The target was a HEAT repeat domain-containing protein from Paenibacillus.

Target sequence: MYKELDTLLTDFQDADNYWYDVGCLTAEKLIKMFKQEDWNKFSDDLLTKSLGWQKRLAYCLGDGSNLVELKILLTLASVEDADLFEVCIDSLRSFTSEENKRIIRENRFIIDKVKEVIPKTGVVSRGIFHDFLDNIDEDFLN

Starting minibinder sequence: NKEIEILAYKIYLYYKYVYKKYKKKNGNSEEVKELYKKQRRIIQKAMHYARQGNKEEVLKIYLAA

Folding the sequences together gives this model.
């Protein structure tokens, strides 16, 4: 499963309608079939991949029952790219269990960065970032 | 530029309202999770086209809502 997903994320030429409508659904099906060894390999290679690969992956993660997906998203959120960061935060909103919220709250770098970028972003992005903070009971104004 | 941003914002508000209403009625069901995922895809698509300045694609999404 890892090789099939890596190929899909690598070879995808168009991030427009096809990825959002079809490509992401295919990736989600592959991710559901991952075993622990698939996740281990995926995690080891994560930061060696292109920004396009990372963004396509981050968009498809968000099954709140999977701790490995949470850890991958937190890792990708540390990459210095504004679009990747937003996709990661959008996907992190799906992790609503109390255990997941606690893990997210412990990552102060990401939370501080969300608060920093809110005044610099458009209205839709700002809404997504505020929803993220609300989900983890974090006050934007502190 | 502002017109495109306003359309994207209306799309976001519409789906946020629909999701909140549905979640309040149905709780944490699998149907609510699937609705969230579908709406997230639509919102992200609208944002993608808005960043590109592609008013036509944003308008298509808005009118389909």
């Amino acid at each position: 499963m890892y090789k099939e997903l890596d190929t899909l994320l690598t070879d995808f030429q168009d991030a427009d309608n096809y990825w959002y409508d079809v490509g992401c659904l295919t990736a989600e099906k592959l991710i559901k079939m991952f075993k622990q060894e698939d996740w281990n390999k995926f995690s080891d290679d994560l930061l060696t991949k292109s920004l396009g690969w990372q963004k396509r992956l981050a968009y498809c993660l968000g099954d709140g029952s999977n701790l490995v997906e949470l850890k991958i998203l937190l890792t990708l959120a540390s990459v210095e790219d504004a679009d990747l960061f937003e996709v990661c935060i959008d996907s992190l909103r799906s992790f609503t269990s109390e255990e997941n919220k606690r893990i997210i709250r412990e990552n102060r770098f990401i939370i501080d960065k969300v608060k920093e970028v809110i005044p610099k972003t458009g209205v839709v992005s700002r809404g997504i970032f505020h929803d993220f903070l609300d989900n983890i009971d974090e006050d934007f104004l502190n | 530029n502002k017109e495109i941003e306003i359309l994207a914002y209306k799309i976001y508000l519409y789906y946020k309202y629909v999701y909140k209403k549905y979640k309040k009625k149905n709780g944490n069901s699998e149907e609510v999770k699937e609705l969230y995922k579908k709406q997230r895809r639509i919102i992200q698509k609208a944002m993608h086209y808005a960043r590109q300045g592609n008013k036509e694609e944003v308008l298509k999404i808005y009118l389909a809502a």

All structures and outcomes described here were computed, not measured in an assay.

## Variant 1: Y12L+R40M+R41V+Y49N

Carrying Y12L+R40M+R41V+Y49N, the binder was predicted to attach less firmly than the starting design, which remained the reference. Binder R40 and R41 had formed salt bridges with target D90 and E28, while binder Y12 and Y49 had hydrogen-bonded to target D131 and N17. The variant could not be placed reliably on the target. Losing these polar groups probably mattered, but no single mutation could be blamed.

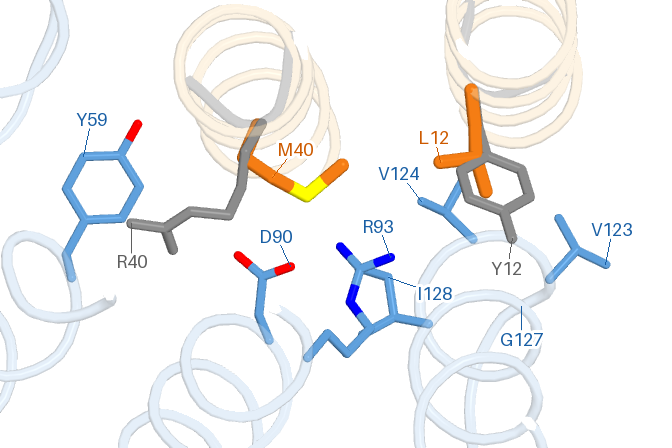
R40M and Y12L overlaid on the reference pose near target Y59, D90, V124 and G127, with old side chains gray, new ones orange and target residues blue. In every panel, a dashed line is a polar contact in that particular model; the text goes by what most predictions agree on, which may be fewer bonds.

## Variant 2: R51A

In the R51A variant, predicted recognition of the target was essentially intact. Binder R51, on helix 2, had formed a salt bridge with target E86, whereas alanine made no lasting contact. The bridge therefore seemed dispensable in this design. The reference was unchanged.

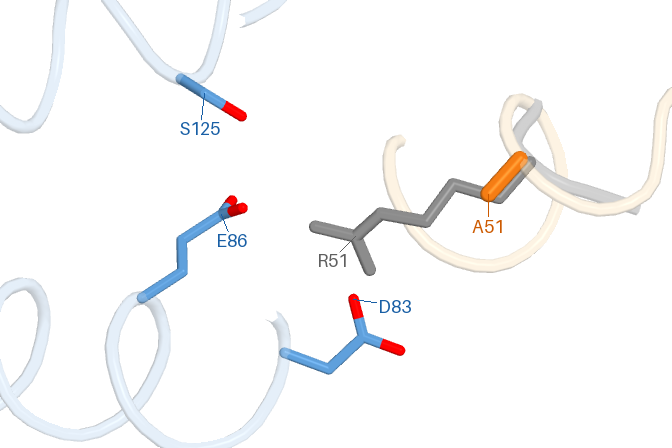
R51A beside target D83, E86 and S125.

## Variant 3: K45H

With K45H on the binder, computed affinity roughly matched the reference, which was retained. Histidine preserved this helix 2 position's packing against target Y20 but lost lysine's hydrogen bond to N17 and salt bridge to D21. A new bridge between binder K37 and target E28 may have offset these and other losses.

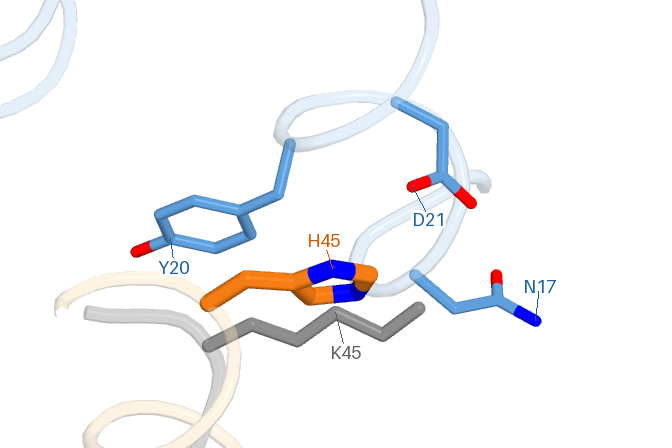
K45H beside target N17, Y20 and D21.

## Variant 4: R40I

Carrying R40I, the binder was predicted to attach more firmly, and it became the reference. On helix 2, arginine had paired with target D90 and hydrogen-bonded to S91 and the Y59 backbone. Isoleucine instead lay against target D90, R93 and S94, while binder Y36 gained hydrogen bonds to target R93 and N135. A compact nonpolar side chain may have let the neighbouring tyrosine settle more favorably.

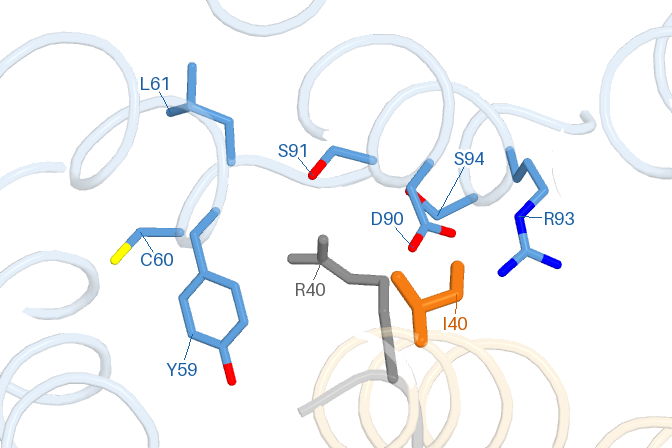
R40I among target Y59, D90, S91, R93 and S94.

## Variant 5: K37N

In the K37N variant, modelled recognition was poorer, and the mutation was dropped. Binder K37 had reached from helix 2 to hydrogen-bond with the backbone of target D63. Asparagine only grazed target D63 and S94, and binder Y36 lost its hydrogen bond to target R93. Lysine's length and charge probably suited this gap better.

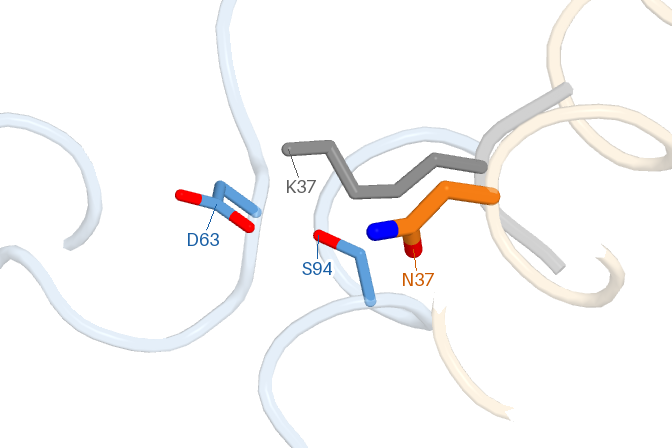
K37N beside target D63 and S94.

## Variant 6: Y36E

With Y36E on the binder, predicted affinity decreased, so the reference stood. The helix 2 tyrosine had rested against target R93 and S94 and hydrogen-bonded to R93 and N135. Glutamate hardly reached this patch and formed no salt bridge with target R93, despite the opposite charge. The site appeared to prefer a broad ring.

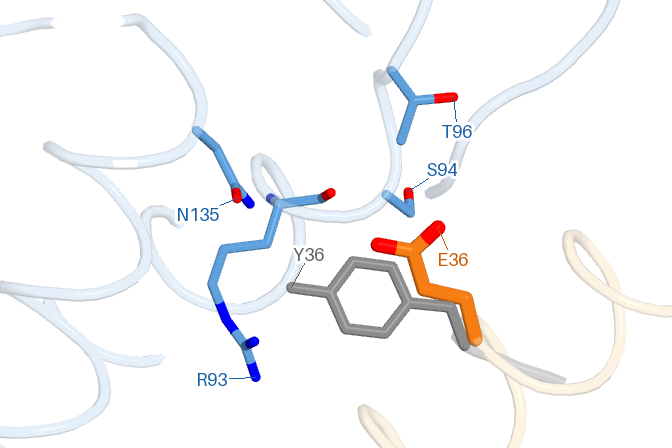
Y36E beside target R93, S94, T96 and N135.

## Variant 7: K33Y

Carrying K33Y, the binder was expected to attach less firmly, and the mutation was not kept. The helix 2 lysine had only brushed target D63, whereas tyrosine hydrogen-bonded to the target backbone at G62, G64 and S94. However, binder Y36 and K37 lost their hydrogen bonds to target R93 and D63. The larger side chain may have gained contacts at its neighbours' expense.

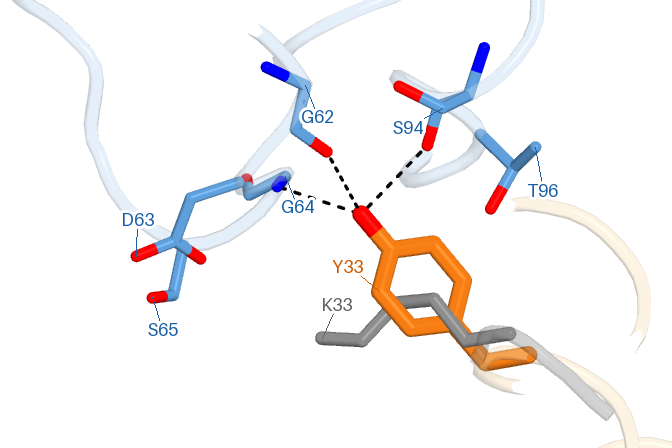
K33Y near target G62, D63, G64 and S94.

## Variant 8: R51E

In the R51E variant, predicted recognition was far poorer, and the reference was retained. Arginine had formed a salt bridge with target E86; with glutamate, no dependable binding arrangement emerged. Since alanine had been tolerated in the starting design, repulsion from the acidic target surface was a likelier cause than loss of the bridge alone.

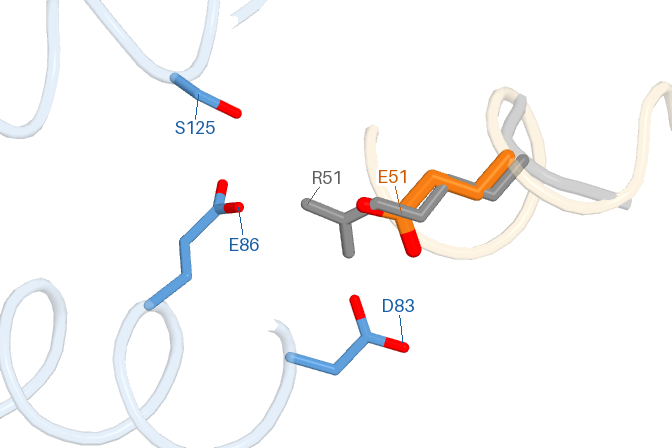
R51E overlaid on the reference pose near target D83, E86 and S125.

## Variant 9: K45R

With K45R on the binder, computed affinity increased, and the mutation joined R40I in a new reference. Arginine kept lysine's packing against target Y20 and salt bridge to D21, and added a hydrogen bond to N17. Its flat guanidinium group can engage several partners at once, which plausibly outweighed contacts lost by binder R41, H48 and Y49.

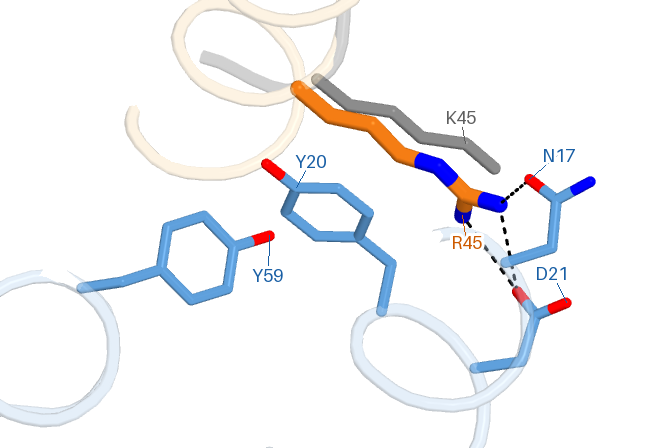
K45R beside target N17, Y20, D21 and Y59.

## Variant 10: N28D+Y36F+I40R+R41Q

Carrying N28D+Y36F+I40R+R41Q, the binder was predicted to attach more firmly, and all four mutations entered the reference. Binder position 28, in a loop, had no persistent target contact before or after. Binder F36 kept the ring packing against target R93 and S94 without tyrosine's hydrogen bonds. The restored R40 paired with target D90 and hydrogen-bonded to S91, S94 and the L61 backbone.

Binder Q41 replaced a salt bridge to target E28 with a hydrogen bond and stayed against target Y59, while binder K37 took up a bridge to E28. Removing the adjacent positive charge may have made arginine more suitable at position 40, but the mutations' separate contributions were not resolved.

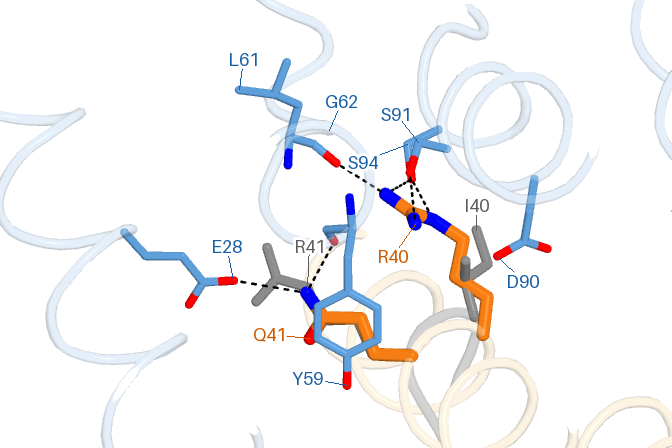
I40R and R41Q among target E28, Y59, L61, D90, S91 and S94.

## Variant 11: M47K

In the M47K variant, modelled recognition was poorer, and methionine was retained. Both side chains reached from helix 2 to target V124, and lysine added a salt bridge to target E86 and a hydrogen bond to S125. Meanwhile, binder Q44 exchanged its hydrogen bond to target E86 for one to D90. Competition for that carboxylate, or the cost of stripping water from lysine, may have outweighed the new contacts.

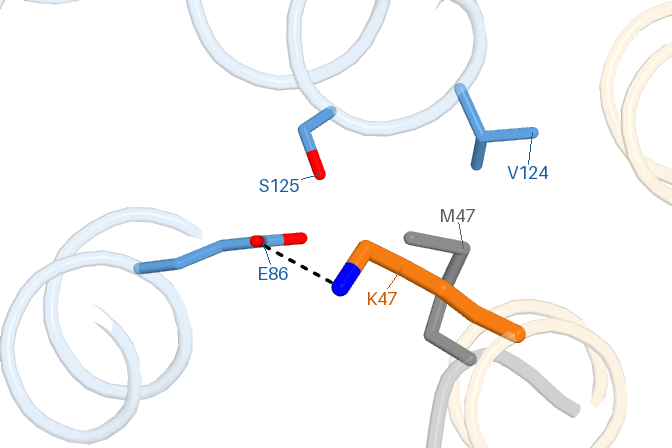
M47K beside target E86, V124 and S125.

## Variant 12: A8I+K33Q+F36H+Y49F

With A8I+K33Q+F36H+Y49F on the binder, predicted affinity was about level with the reference, and the set was not adopted. On helix 1, binder I8 packed against target V124, which alanine had scarcely reached, but binder Y12 lost that contact. Binder position 33 stayed clear of the target, and H36 kept packing against target R93 but not S94. Binder F49 gave up a hydrogen bond to target N17 and rested against D16 and Y20. Gains and losses may have cancelled.

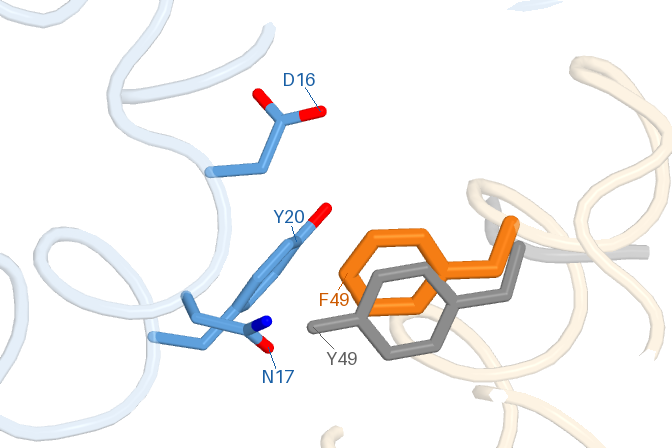
Y49F beside target D16, N17 and Y20.

## Variant 13: M47L

Carrying M47L, the binder was expected to attach with about equal firmness, leaving the reference unchanged. Leucine lay against target V124 as methionine had. Together with the lysine result, this suggested that nonpolar character mattered more here than exact shape.

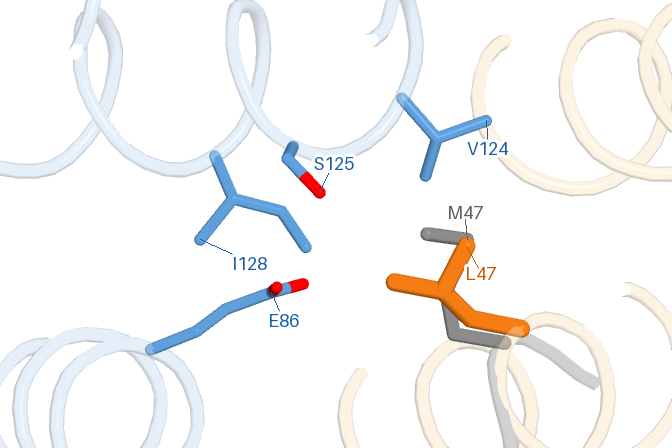
M47L near target E86, V124, S125 and I128.

## Variant 14: R51E

When R51E was tried on the updated reference, predicted recognition was again far poorer, and the mutation was discarded. Binder R51 now formed salt bridges with both target D83 and E86, whereas the glutamate variant had no reliable placement. Charge repulsion was a consistent explanation in both backgrounds.

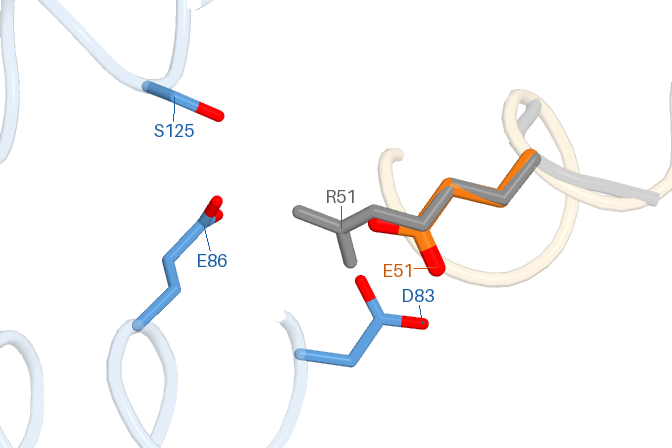
R51E superimposed on the reference pose beside target D83, E86 and S125.

## Variant 15: R51K

With R51K on the binder, computed affinity approximately matched the reference, which kept its arginine. Lysine preserved the salt bridges to target D83 and E86. Either long, positively charged side chain seemed able to serve this acidic patch.

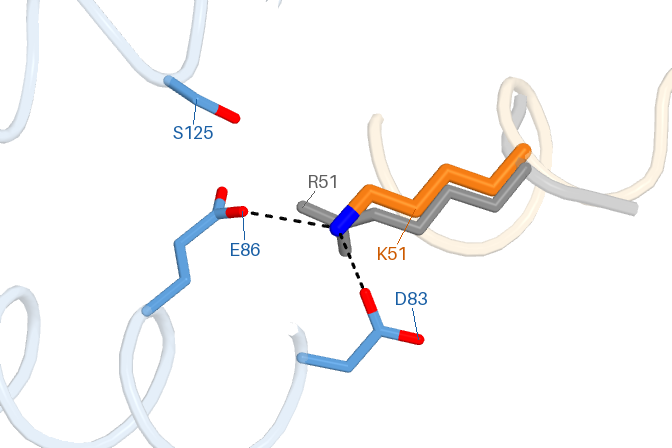
R51K beside target D83, E86 and S125.

## Variant 16: R40V

Carrying R40V, the binder was predicted to attach far less firmly, and arginine stayed. Valine could not reproduce the salt bridge to target D90 or the hydrogen bonds to S91, S94 and the L61 backbone, and the variant's placement was uncertain. Yet the chemically similar isoleucine had improved the starting design. Valine may have been too short to pack equally well, or the intervening mutations may have made the binder more dependent on R40.

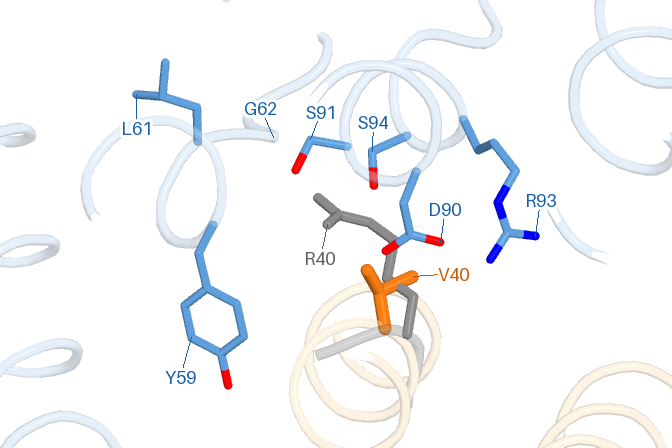
R40V overlaid on the reference pose near target L61, D90, S91 and S94.

## Variant 17: R51N

In the R51N variant, modelled recognition was far poorer, and the reference stood. Short, neutral asparagine could not replace arginine's salt bridges to target D83 and E86, and no trustworthy complex emerged. Lost charge alone did not explain this, given the earlier tolerance of alanine. The later design may have relied more on these bridges, but the contacts left the question open.

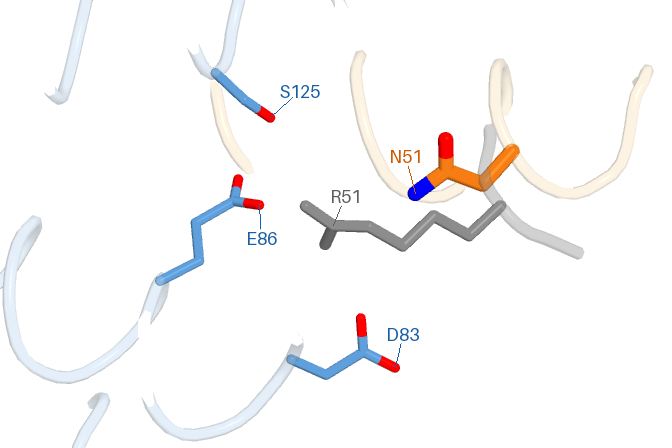
R51N overlaid on the reference pose near target D83, E86 and S125.

## Variant 18: Y19H

With Y19H on the binder, predicted affinity stayed close to the reference, and the mutation was not carried forward. Neither side chain at this helix 1 position made sustained contact with the target, which probably explained the tolerance.

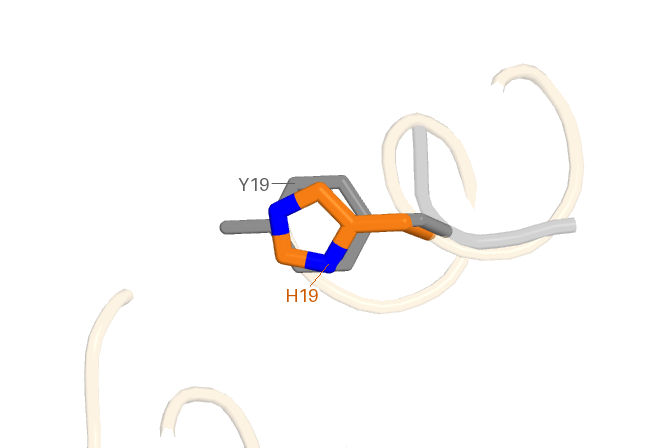
Y19H, with no target residue close enough to be drawn.

## The final design and the target's preferences

Variant 10 was the best design overall, with far better predicted binding than the start. Its net mutations were N28D+Y36F+R41Q+K45R, position 40 having returned to arginine.

Final sequence: NKEIEILAYKIYLYYKYVYKKYKKKNGDSEEVKELFKKQRQIIQRAMHYARQGNKEEVLKIYLAA

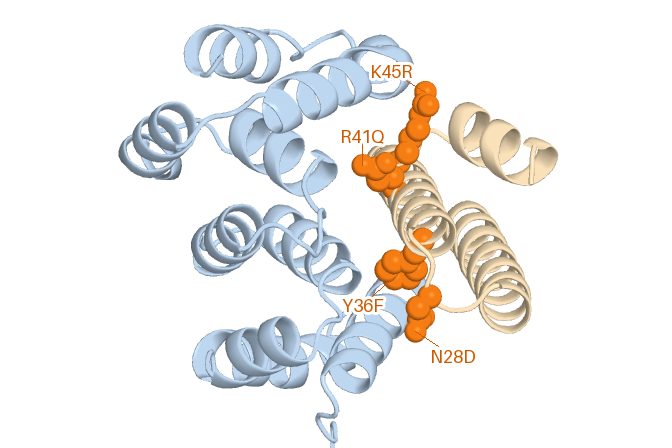
The final complex, with the target pale blue, the binder pale orange and side chains that differ from the start as orange spheres.

The predictions favored a helix 2 that presented long, positively charged side chains to the target's acidic residues: binder K37 to target E28, R40 to D90, R45 to D21, and arginine or lysine at 51 to D83 and E86. Arginine outperformed lysine at binder position 45. The preference at position 40 appeared to depend on context, since isoleucine had been favored in the starting design.

Between these charges, the favored designs placed a ring at binder position 36 against target R93, and methionine or leucine at 47 against target V124. Binder Q41 and Q44 lay against target Y59, and binder H48 and Y49 against target Y20. From helix 1, Y9 and Y12 covered the target surface around V124, and K16 paired with target D131. These supporting glutamine, aromatic and lysine residues were not tested singly.

The predictions most strongly disfavored glutamate at binder position 51 and, in the final background, asparagine at 51 or valine at 40. They also disfavored glutamate at 36, asparagine at 37, lysine at 47 and tyrosine at 33. The last two made new polar contacts while their neighbours lost others, so added contacts alone did not ensure better predicted binding.